The target is ferritin from a Bacteroidales bacterium.

Target sequence: MLTKKVEEFCNRQIEREGYSSNLYLAMASWAETKGMEGIAAWLYAQADEEKEHMLKFIKWINERGGTAIIPEFKKPPVEYEGVPELFAEVLKHEQYISASINEVLEVAIAEKDHATTNWIQWFVDEQVEEESSAQQIIDKLNLAGANAIYLLDRDIMKLRGDD

Starting minibinder sequence: GDDDDDDDDDEKELEKIKELFDSILEHFKEKFPDEPELYEELKKYFEDALENNPDDPDKLFDEMMKSMDKVLKKLKEENQ

This is the structural model for those sequences.
């Protein structure tokens, strides 16, 4: 069963993963207004994945005898200067989530919660891939400059891989 | 050709990709001025891609993307 501290940190992740979903949804909507169908599709897919991450935390808390609490979510930004700035924000956000996942892991270890320690490893692995995906996109933008938006929009769904 | 609008669209797309080659190379030179050898490699990769795919814009585009990935990998190795 969850300790109070592990339950608290897992509940905090409901907010953080749920906000991630709304953030990527807002970014996808912005990309559509710019006619960037491929980039929008990538961001819609990210929004769906973050929703699944939120649901995984909800289910874990409830399965382990805690109470999952669905919080109020902050409004994401509605405007972006451009695609490079948008993906810089994606990377920054994924780094924030990675730090959050590591905090859950550290609390689970400190509380000797072996079930949560094992369960959270899926997220640790996922975050490595999320940061790598964002960085690859940023690297292409840096290499190709403004022309990379056309290239990226045409090819970005190939970068998602299997997971 | 008088019977295939695809050939005309391919020619327009090929020209756009060639313009992208030049624009990307100019940007690389400005962004990475200390990497003249990687600049020449990227330029050679683009030239080879065009030579190998003179009439196929989809294949030319794919080779362009692969060329950029090769250079990015080398940039990461030099910074590691």
């Amino acid at each position: 069963m969850l300790t109070k501290k592990v339950e608290e940190f897992c509940n905090r992740q409901i907010e953080r993963e749920g906000y991630s979903s709304n953030l990527y949804l807002a970014m996808a909507s912005w990309a559509e207004t710019k006619g960037m169908e491929g980039i929008a599709a990538w961001l819609y897919a990210q929004a769906d994945e973050e929703k699944e991450h939120m649901l995984k935390f909800i289910k874990w808390i409830n399965e382990r005898g805690g109470t999952a609490i669905i919080p109020e979510f902050k409004k994401p930004p509605v405007e972006y200067e451009g695609v490079p700035e948008l993906f810089a924000e994606v990377l920054k956000h994924e780094q924030y989530i990675s730090a959050s996942i590591n905090e859950v892991l550290e609390v689970a270890i400190a509380e000797k919660d072996h079930a949560t320690t094992n369960w959270i490893q899926w997220f640790v692995d996922e975050q490595v891939e999320e940061e790598s995906s964002a960085q690859q996109i940023i690297d292409k933008l840096n290499l190709a400059g403004a022309n990379a938006i056309y290239l990226l929009d045409r090819d970005i769904m190939k970068l998602r891989g299997d997971d | 050709g008088d019977d295939d609008d695809d050939d005309d669209d391919d020619e327009k797309e090929l020209e756009k990709i060639k313009e992208l080659f030049d624009s990307i190379l100019e940007h690389f030179k400005e962004k990475f001025p200390d990497e003249p050898e990687l600049y020449e490699e990227l330029k050679k990769y683009f030239e080879d891609a065009l030579e190998n795919n003179p009439d196929d814009p989809d294949k030319l585009f794919d080779e362009m993307m692969k060329s950029m990935d090769k250079v990015l990998k080398k940039l990461k190795e030099e910074n590691q």

All structures and binding effects described here are computed predictions, not measurements.

Do the binder swaps M68S and K76R help or hurt binding to the target?

They are predicted to hurt, so the starting design stays. In its third helix, M68 rests against target L143 and L151, and K76 forms a salt bridge with target D139. The variant cannot be placed reliably on the target. Arginine keeps the charge, so the loss of nonpolar bulk at 68 seems the likelier cause.

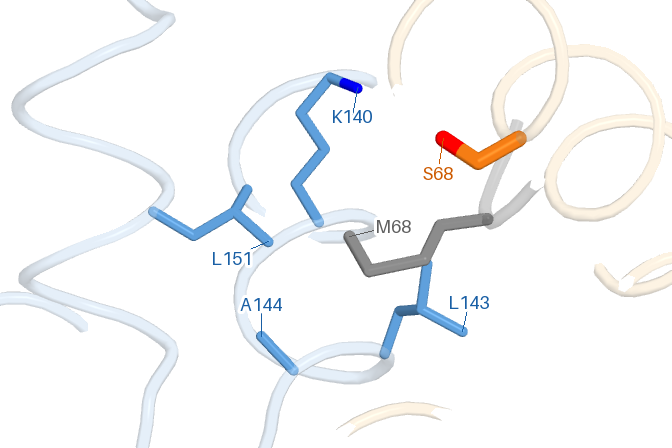
M68S near target K140, L143, A144 and L151, with the old side chain gray, the new one orange and target residues blue. The close-ups each come from a single predicted structure, whose polar contacts are dashed; the text goes by what most predictions agree on, which may be fewer bonds.

What are H27I and M65Q likely to do to binding?

They are predicted to diminish it greatly, and both are dropped. H27, in the binder's first helix, hydrogen-bonds to the target backbone at N142 and G145, while binder M65 lies against target K140, L151 and D155. No dependable structure emerges for the variant. Isoleucine's side chain cannot form hydrogen bonds and glutamine is more polar than methionine, so either swap could be responsible.

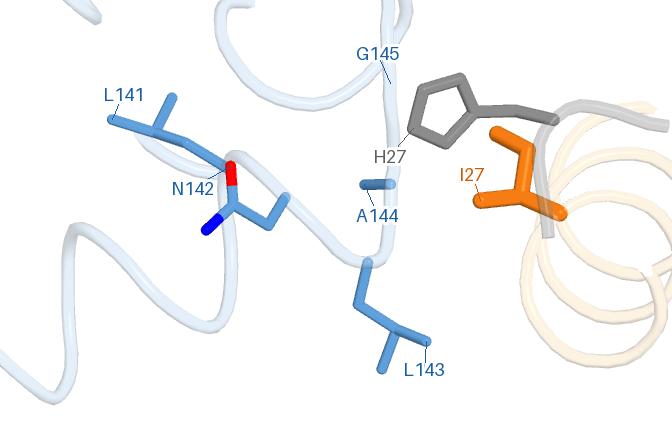
H27I beside the target stretch from L141 to G145.

Does the E13W variant show enhanced affinity over the best design so far?

No, its predicted affinity is comparable, and it is not kept. Binder E13, in the first helix, forms a salt bridge with target R154, whereas tryptophan finds no lasting partner. Binder K16 and L20 also lose touch with target Y150, and L20 meets target L151 instead. That salt bridge appears dispensable.

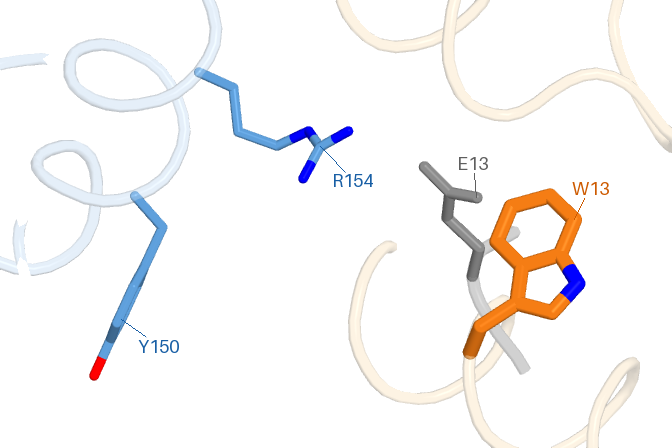
E13W with target Y150 and R154.

What is the expected effect of F28W with M68F?

They are expected to have essentially no effect, so the starting design remains. Binder W28 touches target L143 as phenylalanine does. Binder F68 also keeps L143, while exchanging target L151 for K140. Elsewhere, hydrogen bonds are both gained and lost. This pair of larger aromatic side chains seems to fit without offering any advantage.

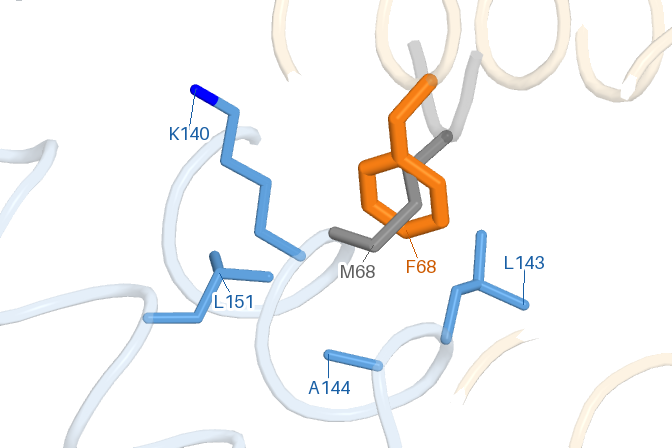
M68F among target K140, L143, A144 and L151.

Is K16I with L72R an upgrade over the best design so far?

No, it is a predicted downgrade and is set aside. Before the swaps, binder K16 leans on target Y150, and binder L72 sits against target D139, K140 and L143. The variant's placement is too uncertain to read contacts from. Arginine may suit nonpolar L143 and positive K140 poorly, though this pair does not separate the swaps.

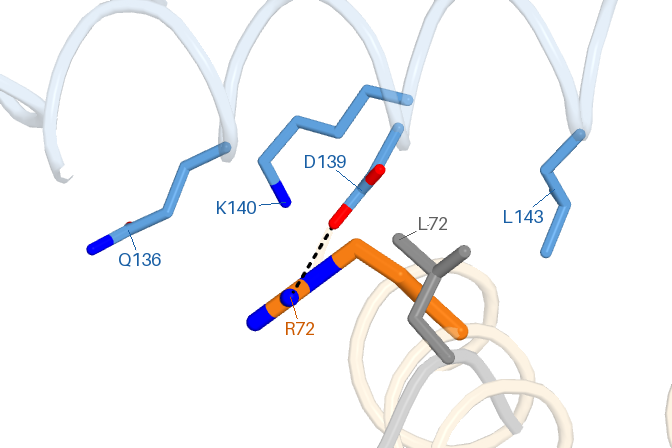
L72R with target Q136, D139, K140 and L143.

Does F28L improve or worsen binding?

Neither; it looks neutral in the prediction, and F28 stays. Leucine at this first-helix position still reaches target L143. Small rearrangements follow, with binder L20 and I24 meeting target L151 as binder M64 leaves it. A nonpolar side chain seems sufficient here, even without a ring.

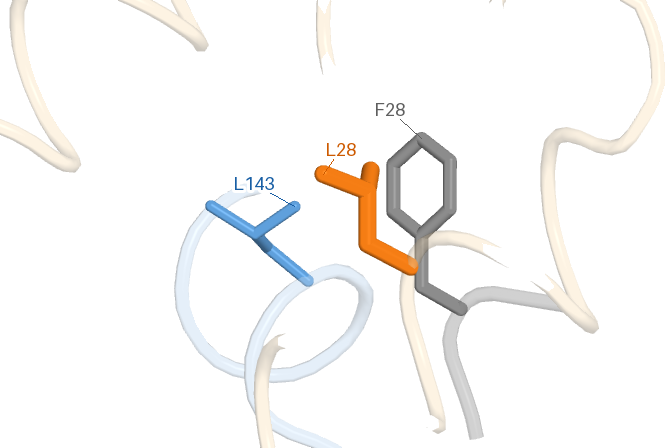
F28L next to target L143.

Does F28L combined with D69E help or hurt?

It is predicted to hurt, and neither swap is kept. Binder F28 contacts target L143, and D69, in the binder's third helix, pairs with target K140. The variant has no trustworthy bound structure. Since F28L alone is neutral, suspicion falls on D69E or the combination. Glutamate keeps the charge, but its extra length may spoil the salt bridge.

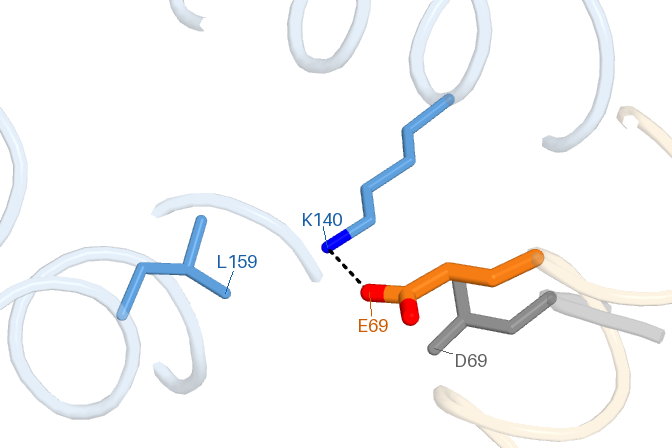
D69E with target K140 and L159.

What is L20E likely to do to binding?

It is predicted to enhance it greatly, and this variant becomes the best design so far. In the binder's first helix, L20 lies against target N147 and Y150. Glutamate instead nestles against target A148, Y150 and L151 and hydrogen-bonds to the backbone of Y150 and L151. These residues lie at the start of a target helix, where exposed backbone NH groups welcome a carboxylate, so helix capping probably explains the gain. Binder I17 and I24 also pick up target L151 and A148, respectively.

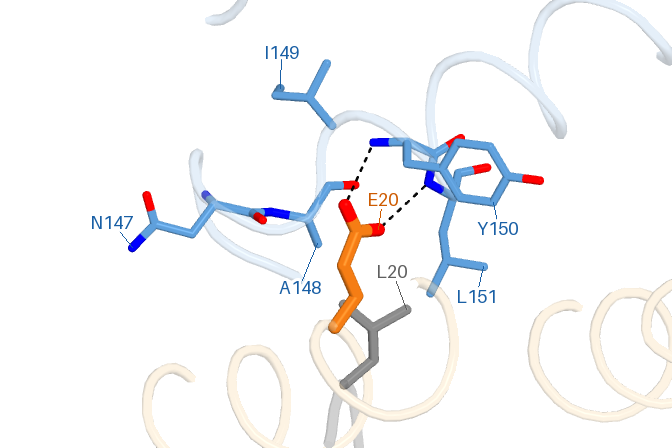
L20E beside the target stretch from N147 to L151.

Does the variant with E13K and M68I show enhanced affinity over the best design so far?

Yes, its predicted affinity is enhanced, and both swaps join L20E. Binder K13 still touches target Y150 but gives up glutamate's hydrogen bond to it and the salt bridge to target R154. Binder I68 keeps target L143 and loses methionine's contact with target A144. These losses do not explain the improvement, and neither swap can take the credit alone.

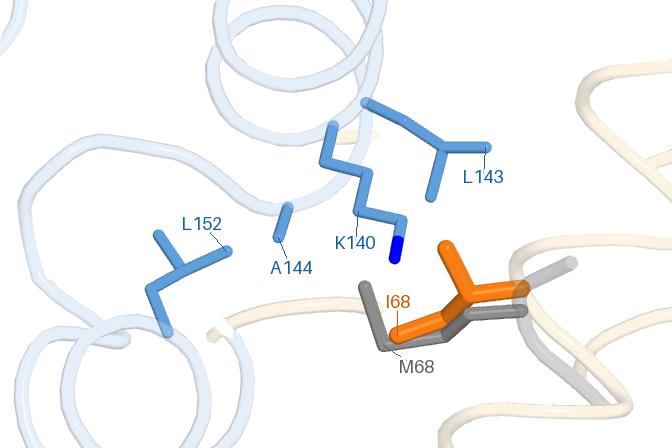
M68I with target K140, L143, A144 and L152.

What effect should be expected from K16R and S23R?

They are expected to diminish binding sharply, and both are discarded. Binder K16 rests on target Y150, which R16 only grazes. Binder S23 just brushes target A144 and N147, while R23 presses against N147. Binder I17 loses target Y150 and L151, and binder E20 loses target A148. Bulky arginines on either side of E20 may disturb how the first helix sits.

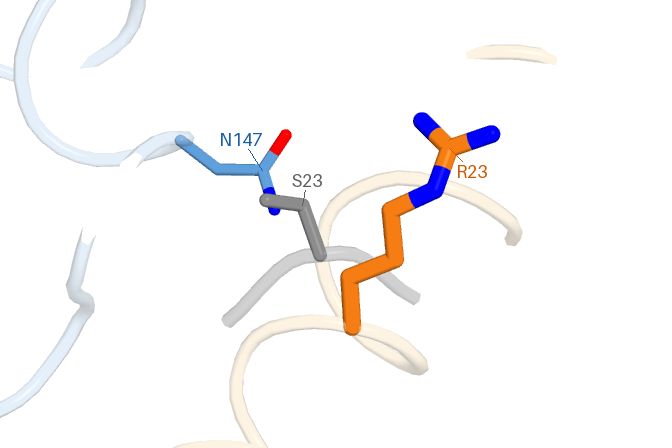
S23R next to target N147.

Are F61M and D62N an upgrade for binding?

No, they are a computed downgrade and are not carried forward. In the binder's third helix, F61 spans target L151, R154, D155 and K158, but methionine reaches only L151 and R154. Binder D62 forms a salt bridge with target K158, which becomes a hydrogen bond with asparagine. The narrower packing, the missing charge or both could account for the drop.

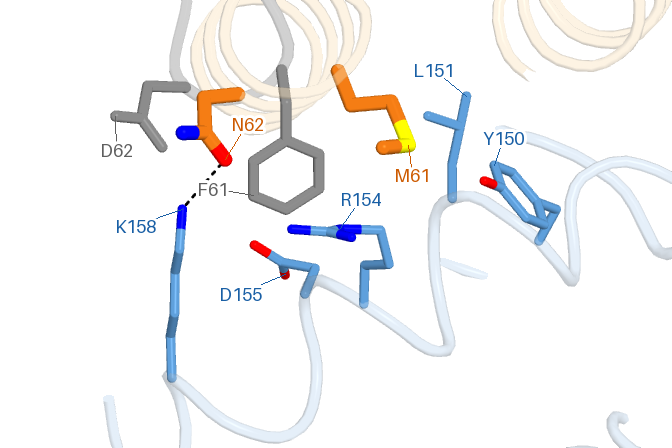
F61M and D62N with target Y150, L151, R154, D155 and K158.

Do K16I and H27N improve or worsen binding?

They improve it in the prediction, and both enter the best design so far. Binder I16 keeps the contact with target Y150, offering the ring a nonpolar surface. Binder N27 retains histidine's hydrogen bond to the target backbone at N142 and adds another at L143, while binder K31 gains a hydrogen bond to N142. Either swap may contribute. K16I also appears in the earlier losing pair, which hints that L72R is the trouble there, although the surrounding design differs.

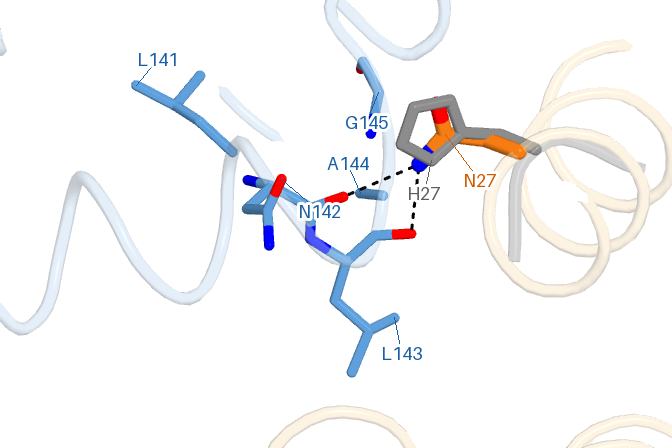
H27N beside target L141, N142, L143, A144 and G145.

Does V71I help or hurt binding?

Neither, according to the prediction, so V71 stays. Both side chains reach target L143 from the binder's third helix, and the other contacts are unchanged. The extra carbon seems to be tolerated without adding anything useful.

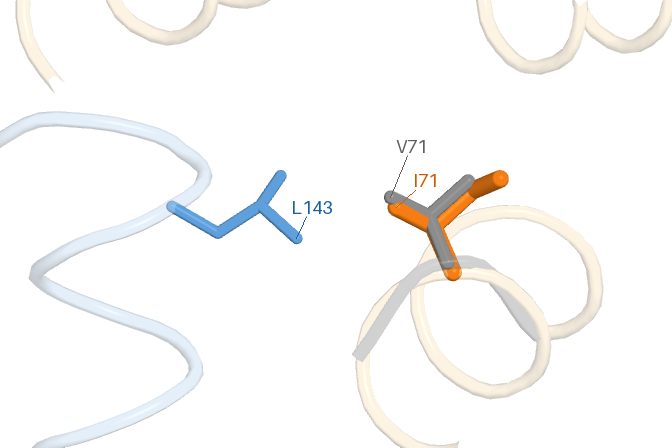
V71I next to target L143.

What are D4G and D55T likely to do to binding?

Likely nothing: predicted binding is about the same, and they are not kept. Binder position 4 is in the first helix and 55 is in a loop, and neither holds a lasting contact with the target before or after. That probably explains why removing their charges matters so little.

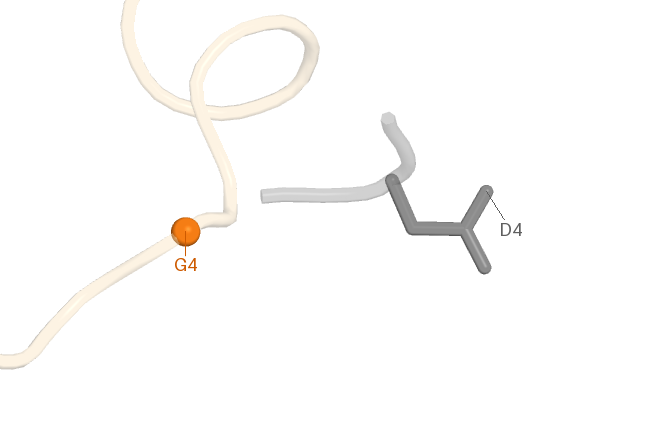
D4G, with the old binder laid onto the new pose and no target residue close enough to draw.

Does the I17L variant show enhanced affinity over the best design so far?

No, its predicted affinity is greatly diminished, and I17 stays. Binder I17 fits against target Y150 and L151, whereas leucine only skims L151. Binder I16 also loses Y150, and binder E20 loses its contact with target A148 and a backbone hydrogen bond to target I149. Leucine is the same size as isoleucine but branches differently, so shape probably matters here, both for packing and for seating the neighbors.

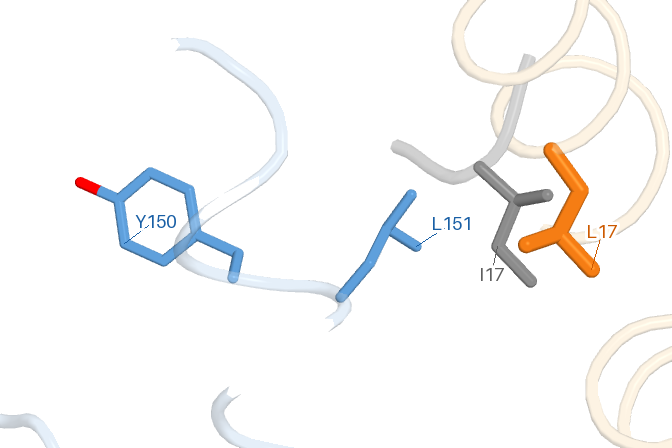
I17L with target Y150 and L151.

What is the expected effect of F28W with D62E?

They are expected to diminish binding greatly, and both are dropped. Binder W28 keeps the contact with target L143, but binder V71 loses it. Binder E62 hardly meets target K158, the salt-bridge partner of D62. Since F28W is tolerated earlier alongside M68F, the lost bridge is a plausible cause, though tryptophan may also fit less well in this design.

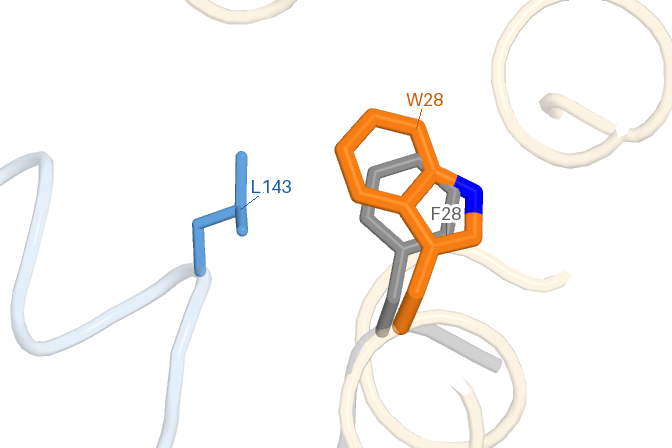
F28W next to target L143.

Which design comes out best overall?

It is the one carrying E13K, K16I, L20E, H27N and M68I. Its predicted binding is far better than that of the starting design, and its interface is modelled with confidence.

Final sequence: GDDDDDDDDDEKKLEIIKEEFDSILENFKEKFPDEPELYEELKKYFEDALENNPDDPDKLFDEMMKSIDKVLKKLKEENQ

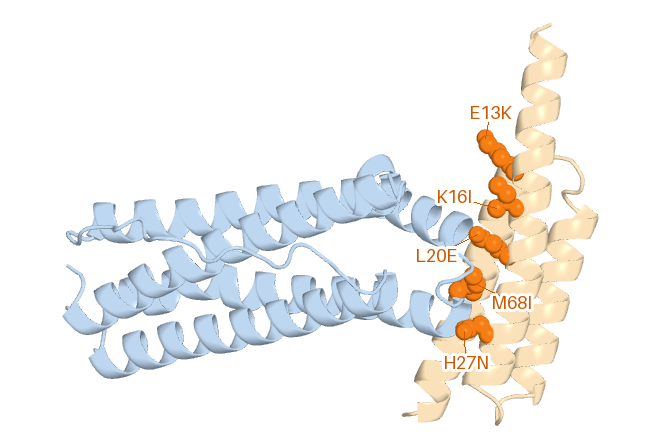
The whole final complex, with the target pale blue, the binder pale orange and the side chains that differ from the start as orange spheres.

What does this target want from a binder?

The predictions favor polar side chains that meet the target's exposed backbone. The clearest case is glutamate at binder position 20, which hydrogen-bonds to the backbone of target I149, Y150 and L151. A hydrogen-bonding residue such as asparagine at binder position 27, facing target N142 and L143, also looks favorable, though that evidence comes from paired swaps.

Around these, the predictions favor nonpolar packing. Binder I16, I17 and F61 cover the patch around target Y150 and L151, with isoleucine strongly preferred to leucine at 17. Binder F28, F32, I68, V71 and L72 surround target L143, where leucine at 28 or isoleucine at 71 is tolerated. Complementary charges complete the interface, with binder D58, D62, D69 and K76 pairing with target R154, K158, K140 and D139, respectively.

The predictions disfavor variants that put polar or charged residues at binder positions 65, 68 or 72, place isoleucine at 27, flank E20 with arginines, or alter F61, D62 or D69. Those warnings all rest on paired swaps, but together with I17L they suggest that keeping a side chain's charge or size is not always enough, and that its reach and shape matter too.